# Design review: an antibody Fv against a helix-turn-helix DNA-binding protein

The site on this helix-turn-helix DNA-binding protein posed a problem of mixed chemistry. Hydrophobic side chains lay among acidic and basic ones, on helices and a connecting loop with exposed backbone. A binder had to cover the greasy parts while supplying partners for the polar groups it screened from water.

Target sequence: MNRFRVRSGALEKIMQERFLSVLELSKISGLSRPSLYSIINEKVSYVRVANCKKLADALEVSVEDIFFIENDDR

Starting Fv: VH: EVQLVESGGGLIQPGGSLRLSCAASGFTLSSYGMSWVRQAPGKGLEWVSVIYLRGIISYADSVKGRFTISRDNSKNTLYLQMNSLRAEDTAVYYCARLSMVYGMDVWGQGTTVTVSS VL: DIQLTQSPSFLSASVGDRVTITCRASQGSKKALAWYQQKPGKAPKLLIYAASSLQSGVPSRFSGSGSGTEFTLTISSLQPEDFATYYCLHYWDVPTFGLGTKVEIK

Modelled complex:
């Protein structure tokens, strides 16, 4: 089961390097500002694949630049 | 050497219009976000509008639909078109340069808008 | 939008006092928090950016700390020129100012 977790600080670093505000990223990615804050502040353990792809596509980076796959052994 | 100079303030009746200008010198306006911030007499700072360097714009709810922020990069100048003015729009209006690193690091001295019935 | 709660609204202090002003954000803002000083009739002046970085030309008695939702501005030894109103600003999203803290002479 693929479960995507944000790399601590990765999204913030990309935003700082590109001078992107949260409002701007929300508009180019289609994610709401509350969703972005949840990801940035790591308030959620996992991010849905669709949202990972939206962020990666908007920033023109790979999903793995922002997220990593965490194995969940049950 | 980095400066912002506002102009275009004045006395206007409710329902009237004004256009504020903010002339930038010492830096390229299109390389930064720019913001309008106002301060009513005896009150605190209130963000009004922003234009980010990529051209994305946002407004405070209190001015949305009445105010329009724009810039003319060839003149290195920021504008605020204010329509349907109300008494509560009475304030000193500042323009400020916005950086995602430094915040609002450069401010003009402000231009006063008075809307009186 | 992020809301900032700034406290206290005013304080009375004497020259030489240590002064602390607090700004709380309704959402985590990481370190995108700035502090401004404003004197009557003047534009605000940037003191601290990125929560704790001192702006060029600002005296070292000013310091900032915090991350996430809780931020402080500290003046280690208040000087006569420090009697002013202070504002916090969140700037990584729609810019948002705190309501201000007026520092008055006791």
């Amino acid at each position: 089961m693929n479960r995507f977790r944000v790399r601590s600080g990765a999204l913030e670093k990309i935003m700082q390097e590109r001078f992107l505000s949260v409002l701007e990223l929300s508009k180019i990615s289609g994610l709401s500002r509350p969703s972005l804050y949840s990801i940035i502040n790591e308030k959620v353990s996992y991010v849905r694949v669709a949202n990972c792809k939206k962020l990666a596509d908007a920033l023109e980076v790979s999903v793995e630049d922002i997220f990593f796959i965490e194995n969940d052994d049950r | 050497e980095v400066q912002l100079v506002e102009s275009g303030g004045g006395l206007i009746q409710p329902g009237g219009s004004l256009r504020l200008s903010c002339a930038a010198s010492g830096f390229t306006l299109s390389s930064y976000g720019m913001s309008w911030v106002r301060q009513a007499p005896g009150k605190g700072l209130e963000w009004v509008s922003v234009i980010y360097l990529r051209g994305i714009i946002s407004y405070a709810d209190s001015v949305k639909g009445r105010f329009t922020i724009s810039r003319d990069n060839s003149k290195n100048t920021l504008y605020l078109q204010m329509n349907s003015l109300r008494a509560e729009d009475t304030a000193v209006y500042y323009c400020a340069r916005l950086s995602m690193v430094y915040g609002m690091d450069v401010w003009g001295q402000g231009t006063t808008v008075t809307v009186s019935s | 939008d992020i809301q900032l709660t700034q406290s206290p609204s005013f304080l009375s202090a004497s020259v030489g006092d240590r002064v602390t002003i607090t700004c709380r954000a309704s959402q985590g803002s990481k370190k995108a928090l700035a502090w401004y000083q404003q004197k009557p009739g003047k534009a605000p002046k940037l003191l601290i950016y990125a929560a704790s970085s001192l702006q060029s030309g600002v005296p070292s008695r000013f310091s900032g700390s915090g991350s996430g939702t809780e931020f402080t501005l500290t003046i280690s030894s208040l000087q006569p020129e420090d009697f002013a109103t202070y504002y916090c600003l969140h700037y990584w999203d729609v810019p948002t100012f705190g309501l201000g803290t007026k520092v008055e002479i006791k």

All structures and outcomes here were predicted by a model, and none was verified by experiment. Numbering is sequential along each chain, with no antibody scheme applied. Binder residues are marked heavy or light, and all others belong to the target.

At the start, light Trp92 lay against Met15, Val22 and Ile40, while light Asp93 paired with Arg33. Heavy Tyr52, heavy Arg54 and heavy Met100 gathered around the loop from Phe19 to Ser21 and the helix after it.

1. The first mutant had leucine in place of heavy Met100 and glutamate in place of light Asp93, and the predicted verdict was an impaired binder. The methionine had rested on Phe19, Leu20 and Ser21, and the aspartate had bonded to Arg33, Tyr37 and the Leu23 backbone. The mutant could not be placed reliably. Both swaps kept their chemical class, suggesting that shape or reach mattered at one position or both.

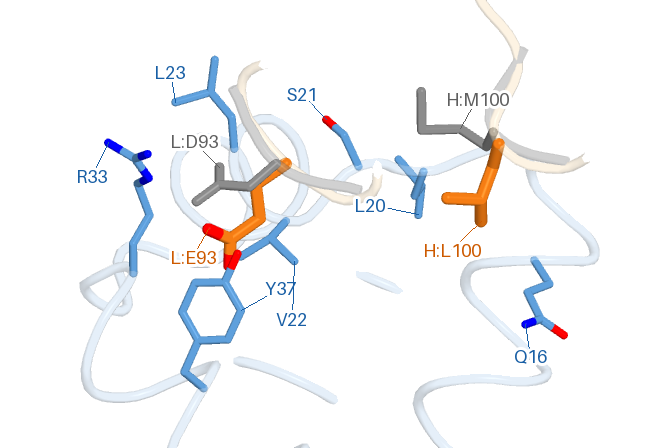
Glutamate for light Asp93 and leucine for heavy Met100, overlaid on the earlier pose, with old side chains gray, new ones orange, and target residues including Leu20, Arg33 and Tyr37 blue. Here and below, any dashes link polar atoms that lie close in one sampled model; only those that persist from model to model count as bonds in the text.

2. Were the binder to take leucine in place of heavy Tyr52 and tyrosine in place of light Trp92, the model indicated, it would lose binding. Heavy Tyr52 had covered Ser21, Leu23 and Glu24. The tryptophan had spanned Glu12, Met15, Val22 and Ile40 and hydrogen-bonded to the Leu20 backbone. No dependable pose emerged. The smaller side chains may have left these surfaces poorly covered.

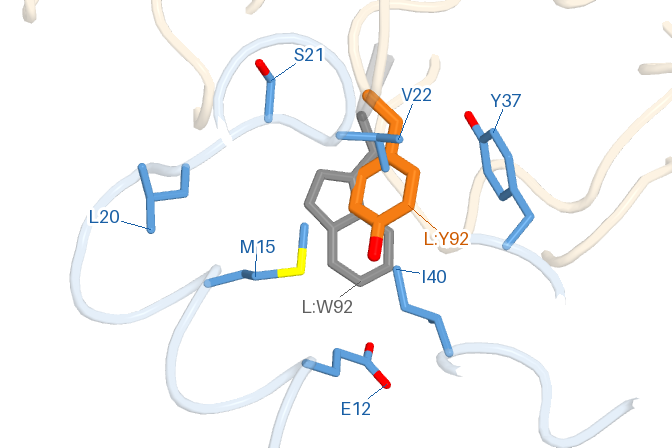
Tyrosine for light Trp92, beside target Glu12, Met15, Val22 and Ile40.

3. Histidine in place of heavy Tyr52 was evaluated with tyrosine in place of light Asp93, and the computed call was unfavorable. The pair shrank the ring lying over Leu23 and removed a charge facing Arg33. Either could have been responsible, and the new contacts were too uncertain to read.

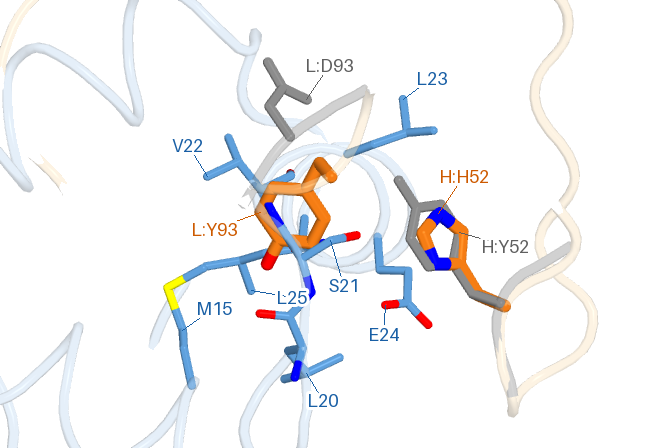
Histidine for heavy Tyr52 and tyrosine for light Asp93, overlaid on the earlier pose near target Ser21, Leu23 and Glu24.

4. With phenylalanine in place of heavy Arg54, predicted binding went down. This CDR-H2 arginine had formed a salt bridge with Glu24, leaned on Leu20 and hydrogen-bonded to the backbone of Arg18 and Phe19. A phenyl ring can supply neither the charge nor the donors, which probably explained why the model found no convincing fit.

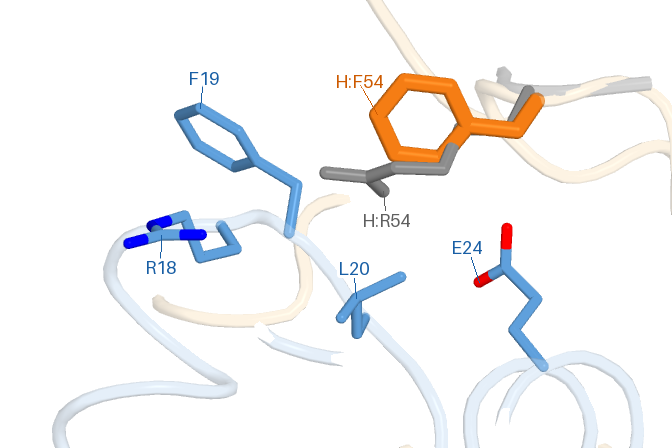
Phenylalanine for heavy Arg54, with target Arg18, Phe19, Leu20 and Glu24.

5. Modeling suggested that, with glycine in place of heavy Ser58, the binder gained affinity. This CDR-H2 position only grazed Leu23 before and after, but nearby heavy Ile56 now reached that leucine. Removing the hydroxyl may have let the loop settle closer. This mutant became the current lead.

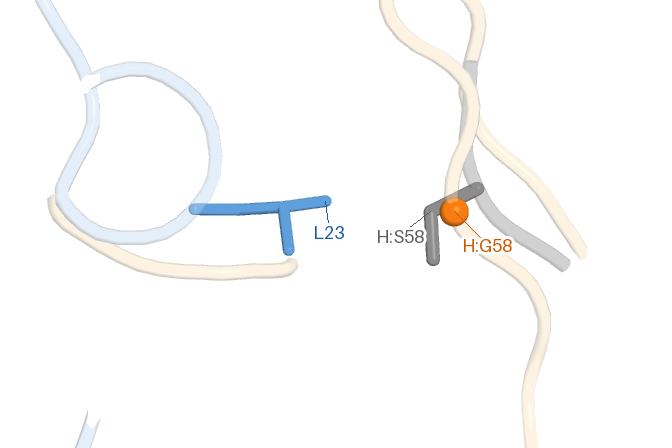
Glycine for heavy Ser58, near target Leu23.

6. Alanine in place of heavy Leu53, with asparagine in place of light Ala32, strengthened predicted binding. Neither position held a steady contact before or after. Elsewhere, heavy Tyr52 gained a hydrogen bond to Ser21 and light Val94 met Arg33, while heavy Ile56 left Leu23. The benefit was presumably indirect and could not be assigned to either swap. Both were carried forward.

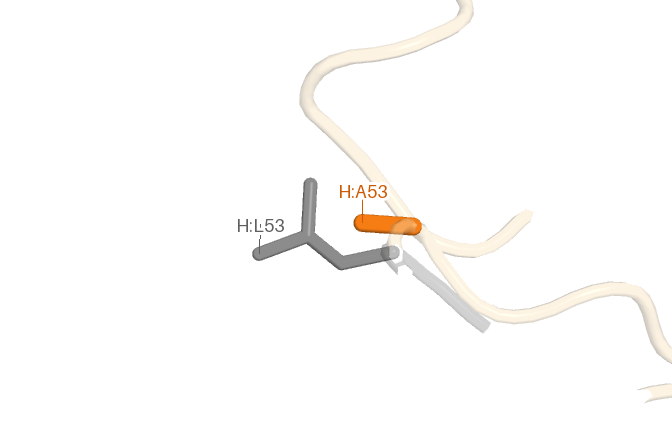
Alanine for heavy Leu53, with no target residue close enough to draw.

7. For proline in place of heavy Val101, the predicted verdict was an equivalent binder. Both residues touched Phe19 from CDR-H3, so a compact nonpolar side chain seemed sufficient. The current lead kept its valine.

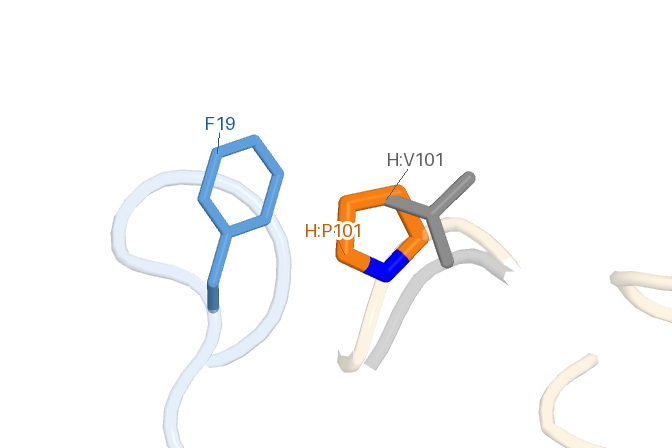
Proline for heavy Val101, beside target Phe19.

8. Giving the binder arginine in place of heavy Tyr52 and glutamine in place of light Trp92 resulted in a large loss of predicted binding. One ring had covered Ser21 and Leu23, the other Met15, Val22 and Ile40. The mutant had no trustworthy pose. Flexible polar chains were probably poor substitutes on these largely nonpolar surfaces.

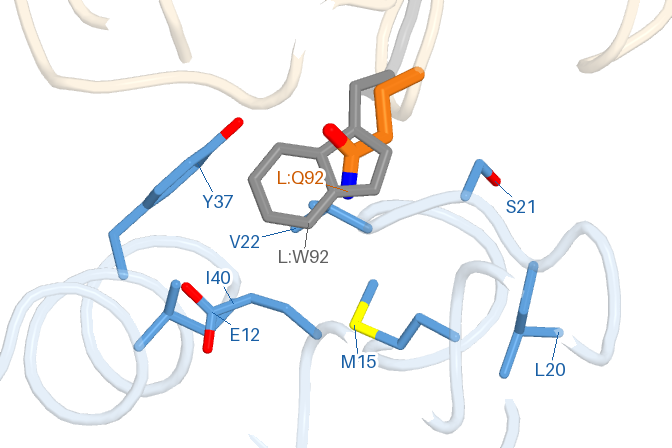
Glutamine for light Trp92, overlaid on the earlier pose near target Met15, Val22 and Ile40.

9. Asparagine in place of heavy Ile56 was assessed with glutamate in place of light Trp92, and the computed call was strongly unfavorable. The isoleucine had lain along Glu24 and Lys27, and the tryptophan on the hydrophobic patch beside Glu12. Both swaps removed nonpolar surface, and the new acid may have repelled Glu12, though no reliable structure was available to support this.

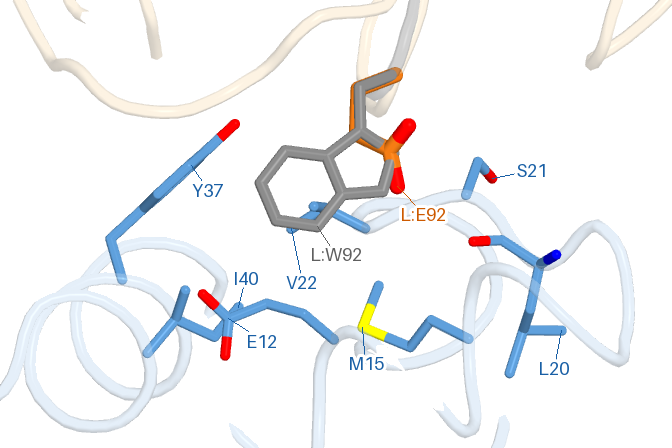
Glutamate for light Trp92, overlaid on the earlier pose near target Glu12, Met15 and Val22.

10. When leucine was put in place of light Asp93, predicted binding fell sharply. The CDR-L3 aspartate had made a salt bridge to Arg33 and hydrogen bonds to Tyr37 and the Leu23 backbone, and the model could not position the binder without it. Leucine is similarly branched but cannot make those bonds, which pointed to the carboxylate as the important feature. Such a group suits the start of a helix, where backbone amides lack partners.

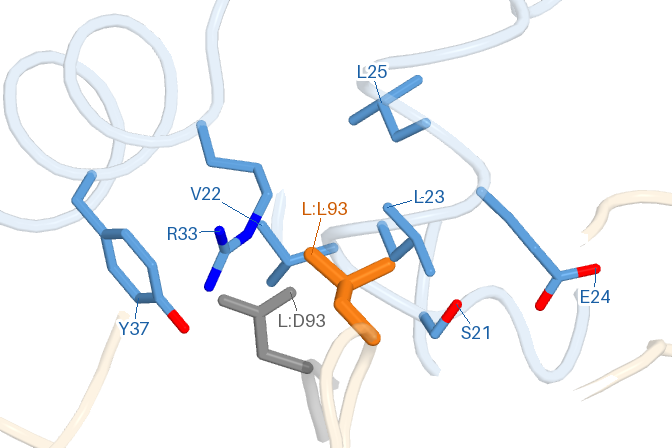
Leucine for light Asp93, overlaid on the earlier pose near target Leu23, Arg33 and Tyr37.

11. Modeling suggested that, with serine in place of heavy Met100 and phenylalanine in place of light Trp92, the binder lost affinity. Serine kept Phe19 but gave up Ser21. Phenylalanine still covered Met15, Val22 and Ile40, trading Glu12 for Tyr37. Light Val94 lost Arg33, and new contacts from heavy Arg54 and heavy Ile56 did not compensate. Reduced bulk at either swapped position was a plausible cause.

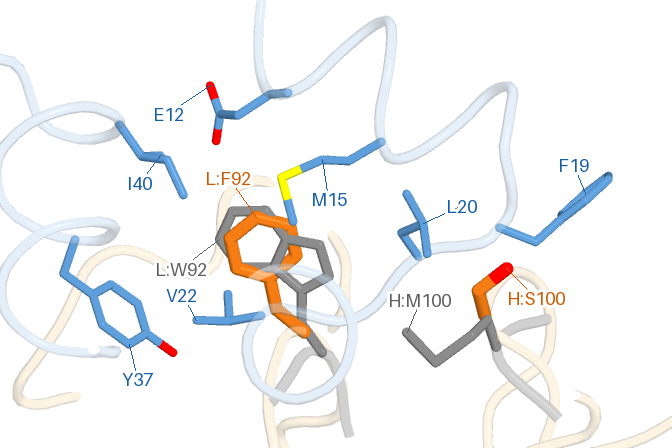
Phenylalanine for light Trp92 and serine for heavy Met100, with target Met15, Phe19, Val22 and Tyr37.

12. Asparagine in place of light Lys30, with isoleucine in place of light Val94, left predicted binding about where it was. A salt bridge to Glu12 gave way to a hydrogen bond to Gln16, while isoleucine touched Leu23 and Arg33 as valine had. The exchange appeared roughly even, and neither swap was kept.

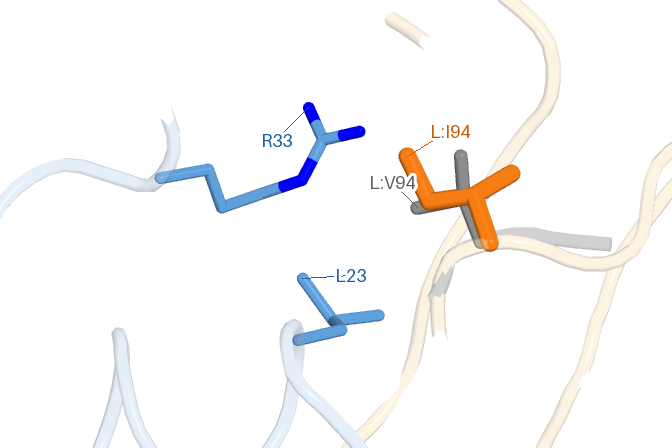
Isoleucine for light Val94, beside target Leu23 and Arg33.

13. For tyrosine in place of light Lys30 and valine in place of light His90, the predicted verdict was an improved binder. The Glu12 salt bridge was replaced by a ring lying across Glu12 and Gln16. The histidine had only brushed Tyr37, and valine made no lasting contact. Light Asn32 gained a hydrogen bond to Gln16 and heavy Ile56 regained Leu23, although light Val94 lost Arg33. Broader coverage of the helix may have helped, but neither swap was tested alone. Both entered the current lead.

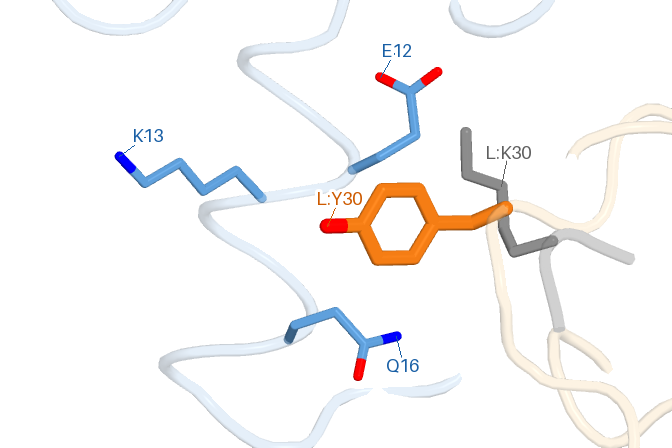
Tyrosine for light Lys30, with target Glu12, Lys13 and Gln16.

14. Were the binder to take glutamine in place of light Trp92, the model indicated, the loss of binding would be large. The main-chain hydrogen bond to Val22 survived, but packing against Glu12, Met15, Val22 and Ile40 vanished. CDR-L1 contacts also shifted, with light Gln27 losing Tyr37 and Asn41. This single swap suggested that the backbone bond could not make up for the missing indole.

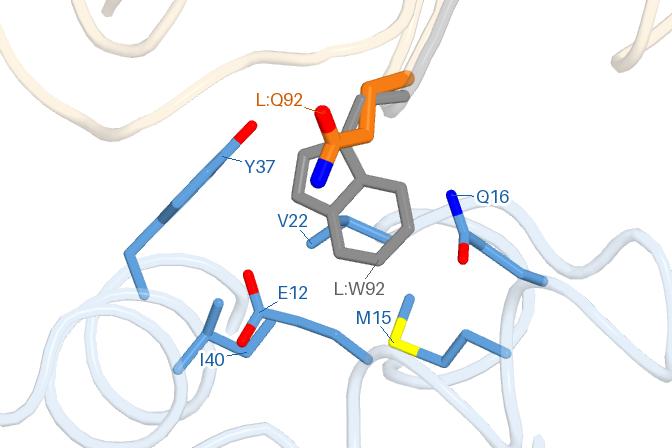
Glutamine for light Trp92, with target Glu12, Met15, Val22 and Ile40.

15. Alanine in place of heavy Gly58 was evaluated, and the computed call was neutral. Contact with Leu23 remained marginal, and heavy Tyr52 lost its hydrogen bond to Ser21 at no evident cost. Glycine's flexibility therefore seemed unnecessary here, though the current lead retained it.

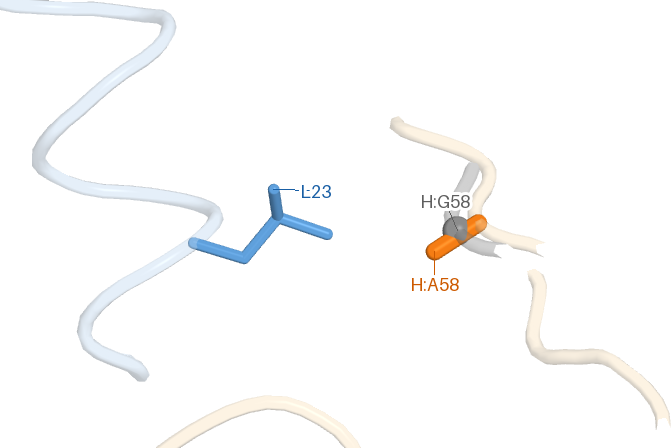
Alanine for heavy Gly58, near target Leu23.

16. With leucine in place of heavy Tyr52, predicted binding dropped steeply. The tyrosine had pressed against Ser21 and Glu24 and hydrogen-bonded to the serine, and the mutant yielded no credible pose. Since that bond had looked dispensable in mutant 15, the ring's reach and flat face were the likelier loss.

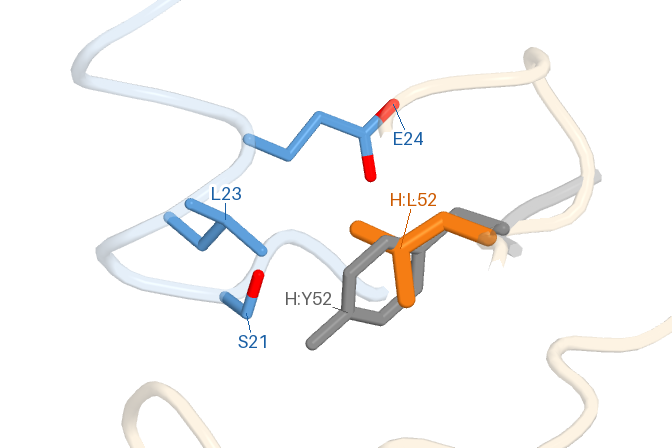
Leucine for heavy Tyr52, with target Ser21, Leu23 and Glu24.

17. Modeling suggested that, with tyrosine in place of heavy Arg54 and glycine in place of light Tyr30, the binder lost much of its affinity. The new tyrosine kept none of the arginine's ties to Glu24, Leu20 or the backbone of Arg18 and Phe19. Glycine scarcely reached Glu12 and lost Gln16. Contacts were shed on both chains, so the cost could not be apportioned.

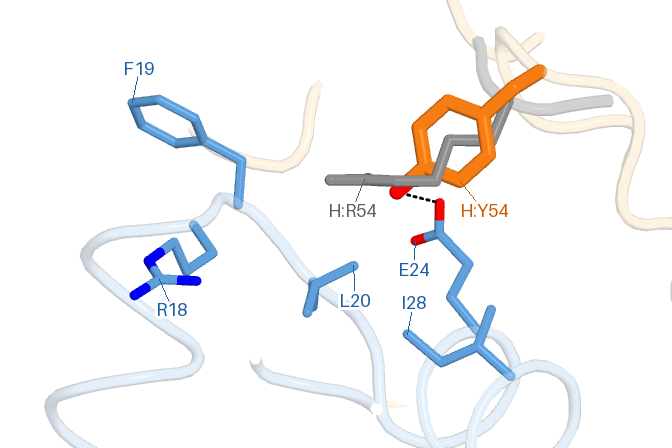
Tyrosine for heavy Arg54, with target Arg18, Phe19, Leu20 and Glu24.

18. Threonine in place of heavy Ile57, with methionine in place of light Asp93, greatly weakened predicted binding. The isoleucine had only skimmed Leu23, whereas the aspartate had held Arg33, Tyr37 and the Leu23 backbone. The mutant's placement was uncertain. Given mutant 10, loss of the carboxylate was probably enough to explain the result.

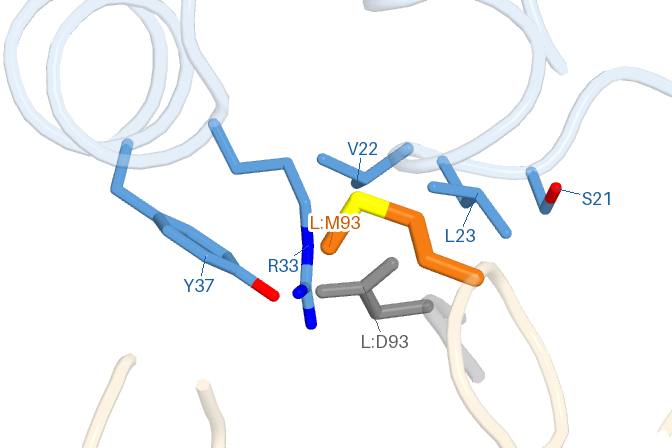
Methionine for light Asp93, overlaid on the earlier pose near target Leu23, Arg33 and Tyr37.

The best design overall was mutant 13, predicted to bind far better than the start and with a confidently modeled interface. It carried heavy Ala53, heavy Gly58, light Tyr30, light Asn32 and light Val90.

Final Fv: VH: EVQLVESGGGLIQPGGSLRLSCAASGFTLSSYGMSWVRQAPGKGLEWVSVIYARGIIGYADSVKGRFTISRDNSKNTLYLQMNSLRAEDTAVYYCARLSMVYGMDVWGQGTTVTVSS VL: DIQLTQSPSFLSASVGDRVTITCRASQGSYKNLAWYQQKPGKAPKLLIYAASSLQSGVPSRFSGSGSGTEFTLTISSLQPEDFATYYCLVYWDVPTFGLGTKVEIK

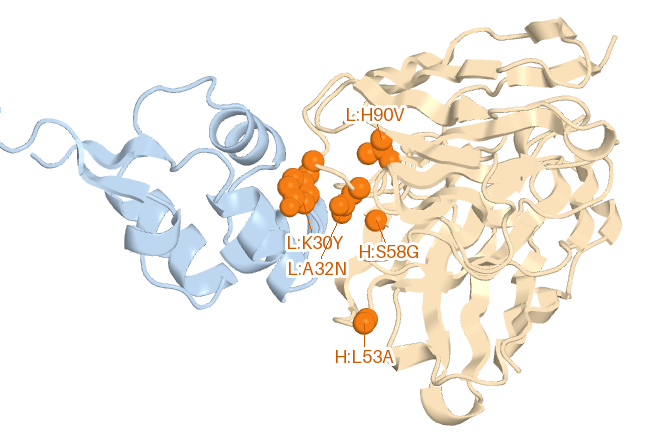
The whole final complex, with the target pale blue, the binder pale orange, and side chains that differ from the start as orange spheres.

The predictions favored an interface built on four side chains. Light Trp92 supplied a broad aromatic face for Met15, Val22 and Ile40, and light Asp93 a short acid for Arg33, Tyr37 and the Leu23 backbone. Heavy Tyr52 laid a ring over Ser21 and Glu24, and heavy Arg54 offered a positive charge to Glu24 and donors to the nearby backbone. Nonpolar heavy Ile56, heavy Met100 and heavy Val101 flanked them.

Gains came from around this core: a small residue without a hydroxyl at heavy 58, heavy Ala53 together with light Asn32, and light Tyr30 together with light Val90. The predictions argued against smaller or more polar replacements for the two core aromatics, and against neutralizing either core charge. Every mutant that altered one of those four positions fared worse, even when its paired swaps looked conservative.